# A minibinder against the UPF0248 protein HZB03_02475

The binder covers a mixed surface of UPF0248 protein HZB03_02475, from a Candidatus Woesearchaeota archaeon: a helix bearing a tryptophan, strands with aliphatic side chains, and several acidic loops. Two binder helices lie across this site. All structures and binding effects described here are computed, and confirming them would take experiments.

Target sequence: MQPIRELLSKIMWDPNENPELYSIFYLDRIKNKLAEVTFEDIISISENFMLITHDDEQVDIPLHRVREVRCEGKLIWQRPKSEMD

Starting binder, 93 residues: QERERRREEREGGGGEEDEEELERRRRRRRRMMRAVKRAIKEMFRAFRAKMEKAMKKGMSEEEAEKLREQNNNILAEFYQAAMRRIEEEERQQ

Modelled complex:
């Protein structure tokens, strides 16, 4: 399975990809729910984090909390169950 | 409205000035952050355009991955530098 950082970087920079078609779903540990973010709201991607903007605030989201990536609503990446258990 | 402002000045003269100063600093920080976000969006567009141009000239997957990592590093360094400058300006106030 492709590492999540490599996938996000490819969507972000590959001219053949359209970031507007993608959604990223991560575990919000406070709400214990999946939260959605789009590439428009990504400030930067580091080795282990993605920095996003939400309501004019910046939040560092650990990449290991990303659970799904969808393109036009279709699941294209999912964290393996062994890593969720 | 004018009566409300004068009442606030009367009740907490020093406190009102402190609150107004704090609000000015918050607005200034928000303006600086919006400028950083705008610059990042401009960099995003420029880097993607550069990637497209390079791929039209023929680029291996290895070369593409290297450029993507370079883009990531440049953007992260820009953000960190911008945050340091904002924090330094806030300390000087």
């Amino acid at each position: 399975m492709q590492p999540i950082r490599e996938l996000l970087s490819k969507i972000m920079w590959d001219p053949n990809e359209n970031p507007e078609l993608y959604s990223i779903f991560y575990l919000d540990r406070i709400k214990n729910k999946l939260a959605e973010v789009t590439f428009e709201d990504i400030i930067s991607i580091s080795e282990n984090f993605m920095l996003i903007t939400h309501d004019d605030e910046q939040v560092d989201i650990p990449l290991h909390r990303v659970r799904e990536v969808r393109c036009e609503g279709k699941l294209i990446w999912q964290r393996p169950k062994s890593e969720m258990d | 409205q004018e009566r409300e402002r004068r009442r606030e000045e009367r009740e907490g003269g020093g406190g009102e000035e402190d609150e107004e100063e704090l609000e000015r600093r918050r607005r200034r920080r928000r303006r600086m952050m919006r400028a950083v976000k705008r610059a990042i969006k401009e960099m995003f567009r420029a880097f993607r355009a550069k990637m497209e141009k390079a791929m039209k000239k023929g680029m291996s997957e290895e070369e593409a991955e290297k450029l993507r990592e370079q883009n990531n590093n440049i953007l992260a360094e820009f953000y960190q530098a911008a945050m340091r400058r904002i924090e330094e300006e806030e300390r000087q106030q």

Each step makes one or two substitutions in the incumbent, the best design so far, and is judged against it. Substitutions carry forward only where stated. Residues belong to the binder unless assigned to the target.

## Around the target's tryptophan and Ile43

Step 1 puts glutamine in place of Met55 and histidine in place of Asn72, and predicted affinity is essentially unchanged. Gln55 still rests on target Pro15, while His72 keeps the hydrogen bonds to target Ser9 and Trp13. The histidine's added packing brings the pair no net advantage, so the starting design stays.

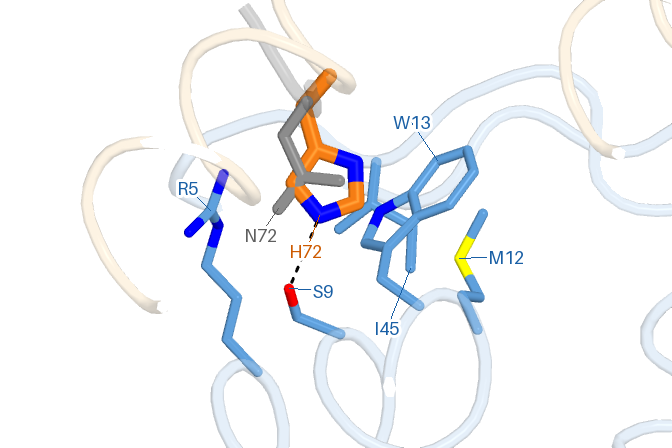
Histidine in place of Asn72 near target Ser9 and Trp13, with the old side chain gray, the new one orange and target residues blue. In every panel, a dashed line is a polar contact in that particular model; the text goes by what most predictions agree on, which may be fewer bonds.

With alanine in place of Asn71, step 2 ranks better and becomes the incumbent. Both side chains touch target Trp13, but a methyl group may suit the ring better than a polar amide. Contacts also change farther away, where Arg29 gains a hydrogen bond to the backbone of target Asp56 and a salt bridge with target Glu57.

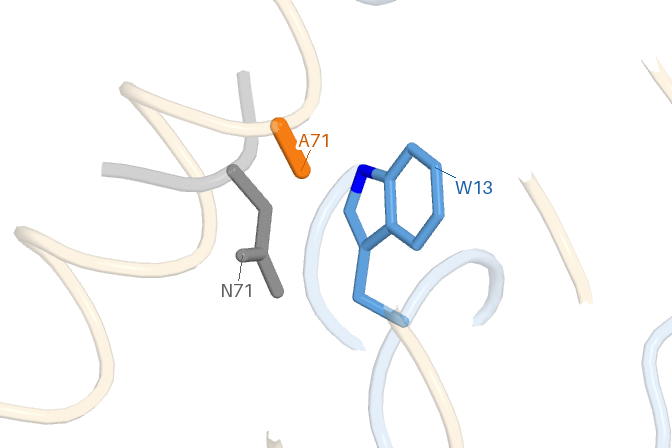
Alanine in place of Asn71, beside target Trp13.

Step 3 combines leucine in place of Ile40 with tryptophan in place of Met55, and the modelled interaction gets much weaker. Trp55 remains against target Pro15, but Leu40 loses the contact with target Ile43, and Arg29 disengages. Isoleucine's branching may matter, although the tryptophan's bulk could also be responsible.

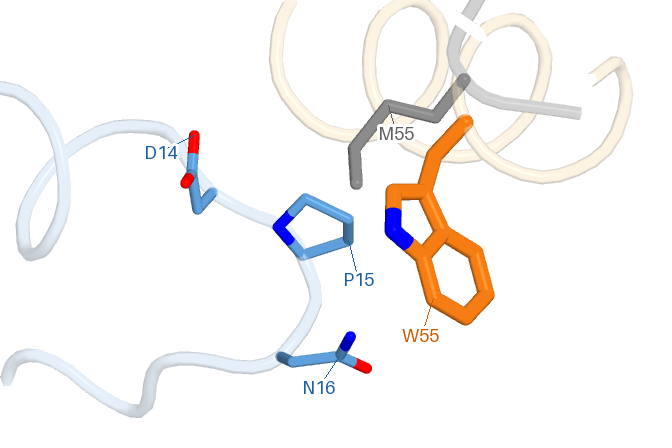
Tryptophan in place of Met55, near target Asp14, Pro15 and Asn16.

Methionine in place of Phe47, step 4, lowers predicted affinity. The methionine still meets target Trp13, but Arg29 loses its links to target Asp56 and Glu57. A rigid aromatic ring probably supports the tryptophan better than a flexible chain does.

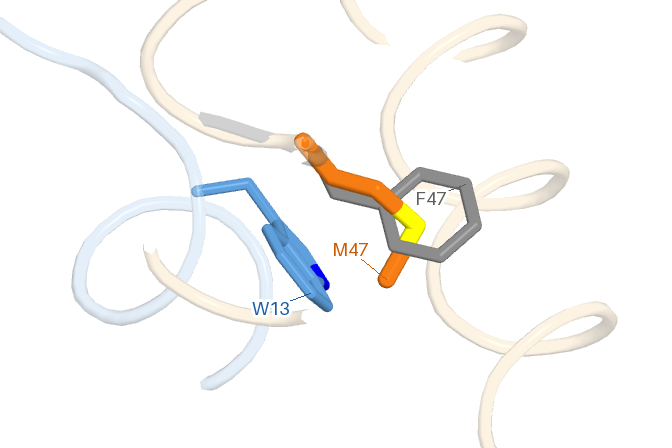
Methionine in place of Phe47, beside target Trp13.

Step 5 introduces aspartate in place of Ile40 and serine in place of Gln80, with a strongly negative predicted effect. Asp40 sets a charge against the nonpolar target Ile43, which is likely costly, while Ser80 gives up the glutamine's contact with target Leu51. Either could contribute.

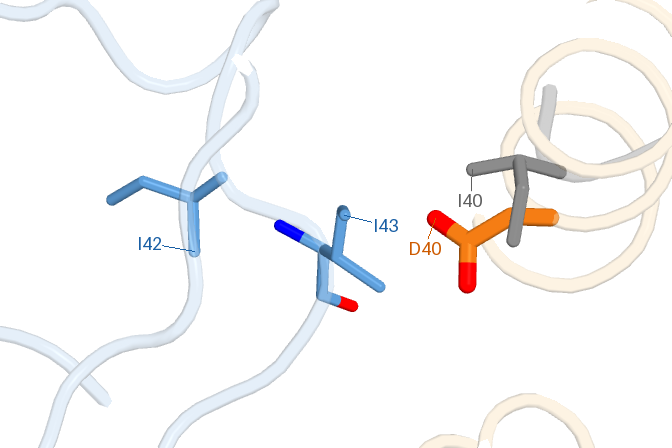
Aspartate in place of Ile40, near target Ile42 and Ile43.

Step 6, with arginine in place of Met33 and alanine in place of Arg68, ranks worse. Arg33 only grazes target Asp56, against which the methionine lay, whereas Ala68 stays in contact with target Trp13. The Arg29 links and the hydrogen bond from Asn72 to target Ser9 disappear, plausibly adding to the loss.

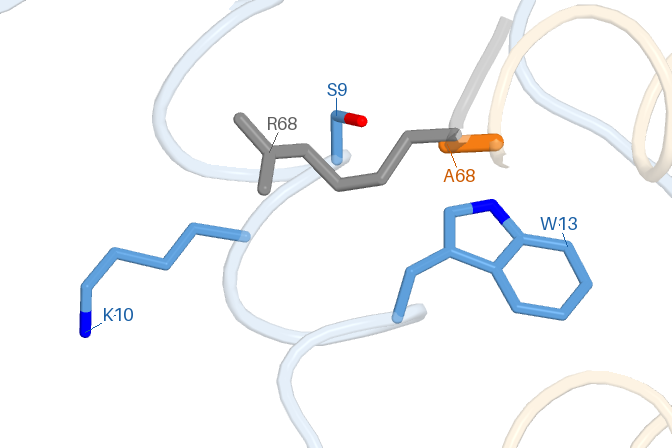
Alanine in place of Arg68, near target Ser9, Lys10 and Trp13.

## The target's strands and nearby backbone

In step 7, lysine in place of Phe44 accompanies aspartate in place of Asn72, and predicted affinity increases. Where the phenylalanine lay against target Met12 and Trp13, Lys44 keeps the tryptophan contact and hydrogen-bonds to the backbone of target Phe39, Glu40 and Ile42. Backbone carbonyls are natural partners for its ammonium group. Asp72 retains the bonds to target Trp13 and the Ile45 backbone, though not to target Ser9. Both substitutions carry forward, their separate contributions unresolved.

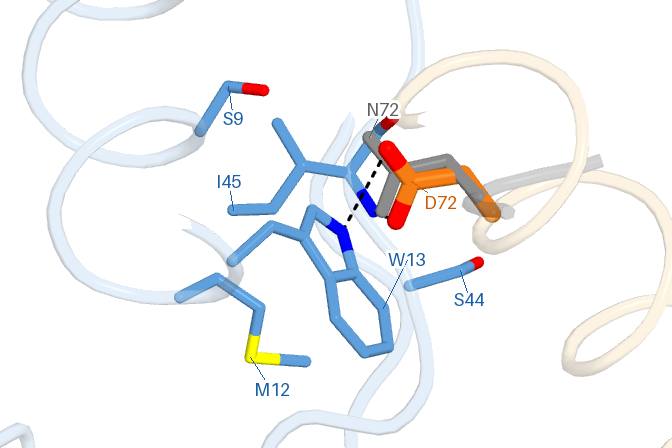
Aspartate in place of Asn72, near target Trp13, Ser44 and Ile45.

Step 8 has alanine in place of Arg29 and arginine in place of Leu75, and predicted affinity is far lower. Alanine cannot maintain the polar links to target Asp56 and Glu57. Arg75 gains a hydrogen bond to the backbone of target Ile43, but brings charge into a formerly nonpolar contact with target Trp13, and Ile40 loses its packing.

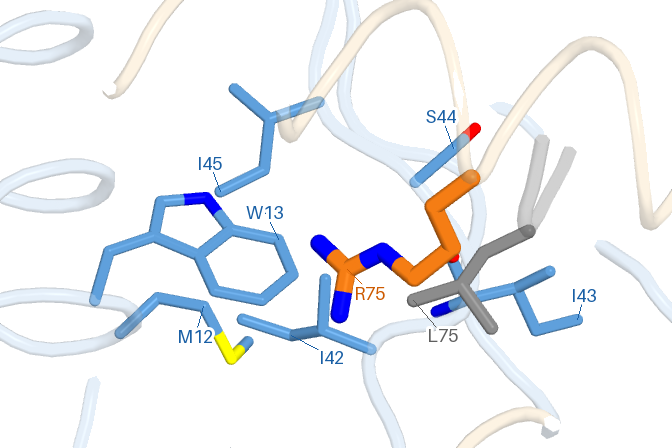
Arginine in place of Leu75, near target Met12, Trp13 and Ile43.

Step 9 uses leucine in place of both Asp72 and Tyr79 and ranks far worse. Leu72 touches target Trp13 and Ile45 without the aspartate's hydrogen bonds, and Leu79 lacks the tyrosine's bond to target Thr53. The binder also shifts on the target, perhaps because polar anchoring is lost.

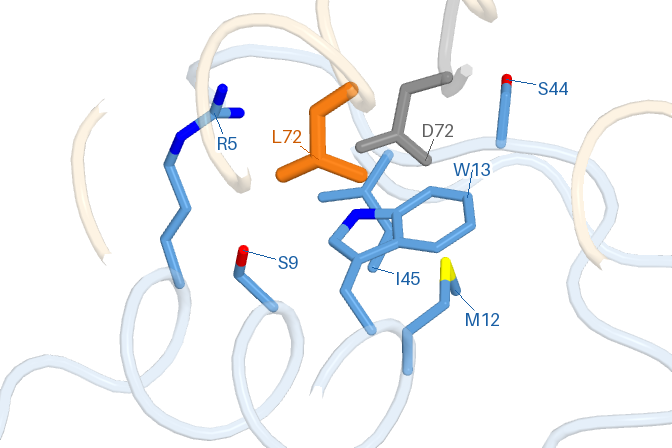
Leucine in place of Asp72, near target Ser9, Trp13 and Ile45.

In step 10, leucine in place of Tyr79 comes with asparagine in place of Glu87, and the modelled interaction gets stronger. Leu79 gives up the hydrogen bond to target Thr53 but adds target Leu51 to its packing against Ile43, Thr53 and Gln58 of the target. Position 87 has no lasting contact either way, though removing a negative charge could help against an acidic surface. Both substitutions are kept, and the result points to Leu72 as the likelier liability in step 9.

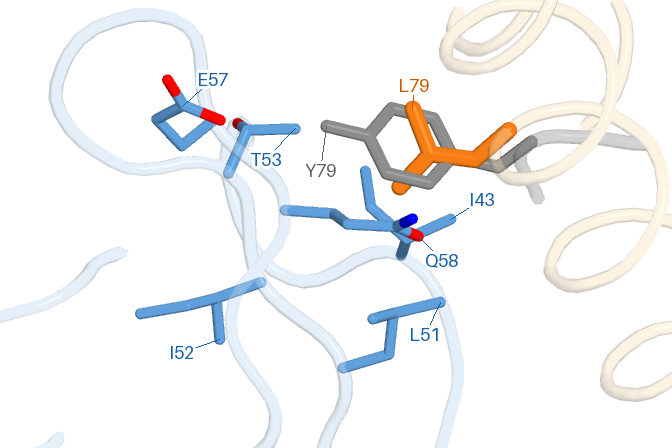
Leucine in place of Tyr79, near target Ile43, Leu51, Thr53 and Gln58.

## The target's loops and the polar contacts between them

The predicted effect of step 11, asparagine in place of Arg29, is negative. The shorter, neutral side chain engages neither Asp56 nor Glu57 of the target. As the only substitution, it supports a role for arginine's reach and charge at this acidic turn.

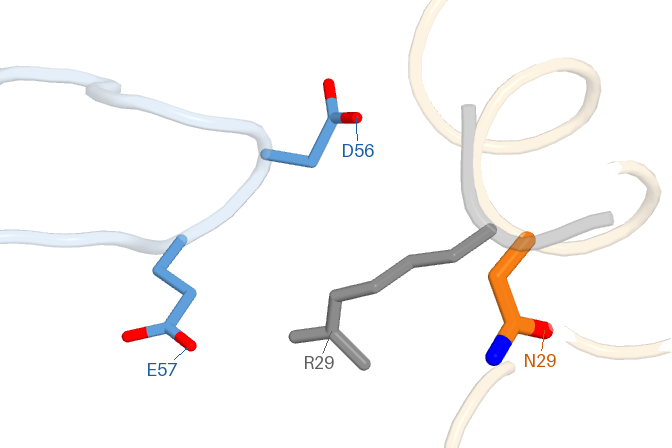
Asparagine in place of Arg29, near target Asp56 and Glu57.

Step 12 puts glutamine in place of Lys44 and glutamate in place of Asp72, and predicted affinity decreases sharply. Gln44 touches target Trp13 instead of bonding to the backbone of target Phe39 and Ile42. Glu72 turns toward target Arg5 and Ser9, abandoning the hydrogen bonds to target Trp13 and Ile45. Arg29 also lets go, and the new contacts apparently fail to compensate.

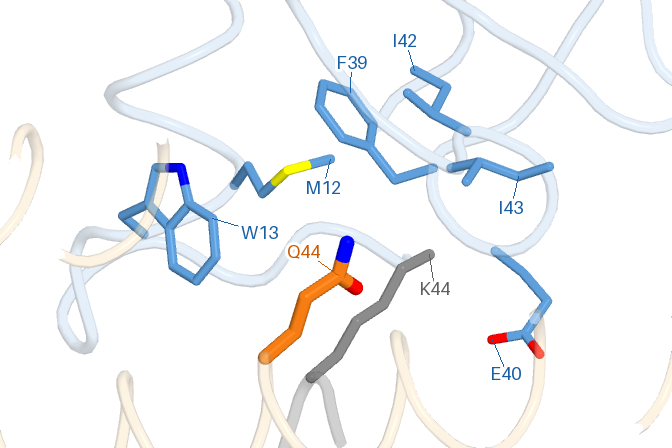
Glutamine in place of Lys44, near target Trp13, Phe39 and Ile42.

With phenylalanine in place of Arg48 and methionine in place of Asp72, the modelled interaction gets weaker in step 13. Arg48 hydrogen-bonds to the backbone of target Ile11, Met12, Asp14 and Glu17, where a helix gives way to a loop, and phenylalanine offers only packing there. Met72 trades the aspartate's hydrogen bonds for broader packing and a backbone bond to target Ser44. The cost cannot be divided between them.

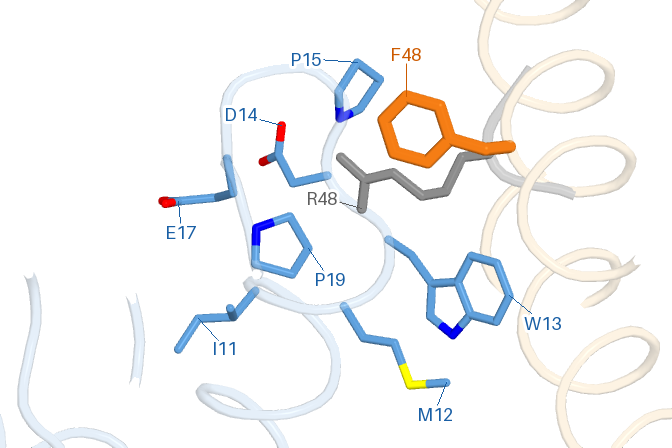
Phenylalanine in place of Arg48, near target Trp13, Asp14 and Pro15.

Step 14, arginine in place of Met33 alone, ranks much worse. Packing against target Thr53 and Asp56 gives way to a hydrogen bond with the latter's backbone, while Arg29 loses its contacts. The two arginines, a helical turn apart, may compete for one site.

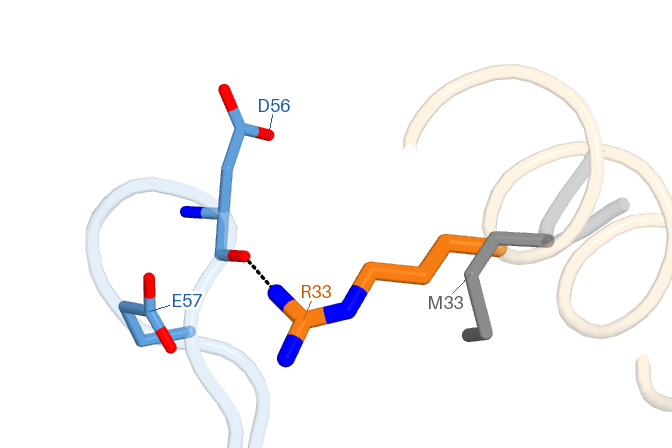
Arginine in place of Met33 near target Asp56 and Glu57, with the old binder overlaid on the new pose.

Step 15 pairs tyrosine in place of Arg29 with glutamate in place of Asp72, and predicted affinity is much lower. Glu72 preserves the aspartate's contacts this time, whereas Tyr29 merely brushes target Asp56 and cannot form the salt bridge. The contacts therefore implicate position 29.

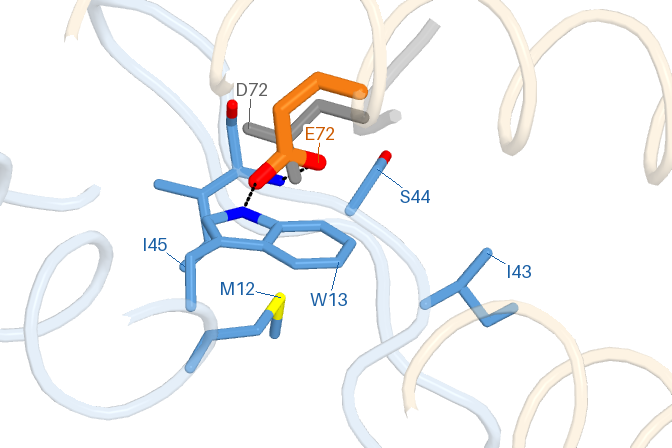
Glutamate in place of Asp72, near target Trp13, Ser44 and Ile45.

Tyrosine in place of Arg29 stands alone in step 16, and its predicted effect is strongly negative. Tyr29 hydrogen-bonds to target Gln58 instead of holding target Asp56 and Glu57, and Lys44 loses its bond to target Phe39. Since tyrosine suffices for a large loss, step 15 says little about glutamate at position 72.

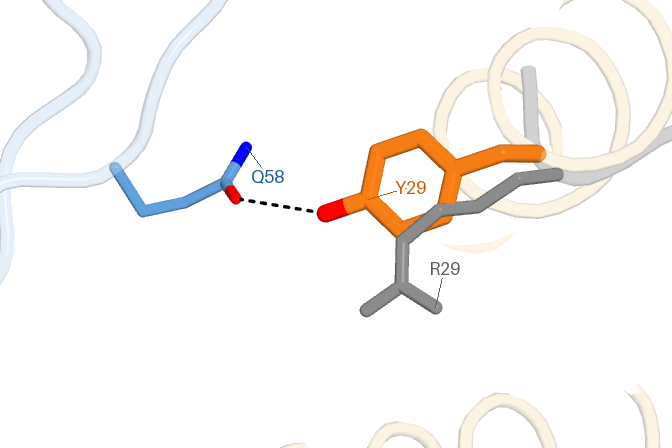
Tyrosine in place of Arg29 near target Gln58, with the old binder overlaid on the new pose.

## The interface as a whole

The best design is that of step 10, which ranks far better than the start. Its new residues are Lys44, Ala71, Asp72, Leu79 and Asn87.

Final sequence: QERERRREEREGGGGEEDEEELERRRRRRRRMMRAVKRAIKEMKRAFRAKMEKAMKKGMSEEEAEKLREQADNILAEFLQAAMRRINEEERQQ

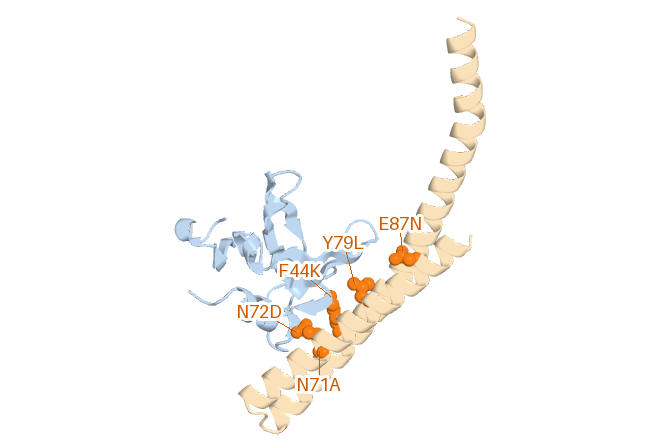
The final complex, with the target pale blue, the binder pale orange and side chains that differ from the start as orange spheres.

The predictions favor a binder that surrounds target Trp13 with largely nonpolar packing, including aromatic Phe47, small Ala71, Met51 and Leu75. Along the target's strands they favor the hydrophobic Met33, Ile40 and Leu79.

The favored polar residues all reach the target's backbone. Long cationic side chains serve at Arg48, by the end of the target helix, at Lys44, by target Phe39 and Ile42, and at Arg29, by target Asp56 and Glu57. Position 72 appears to suit a compact polar residue linking target Trp13 and Ile45.

Single substitutions argue against asparagine or tyrosine at 29, arginine at 33 and methionine at 47. Paired substitutions argue, less certainly, against charge at 40 or 75 and nonpolar residues at 48 or 72. In these predictions, a new hydrogen bond seldom pays when it comes with the loss of established anchors.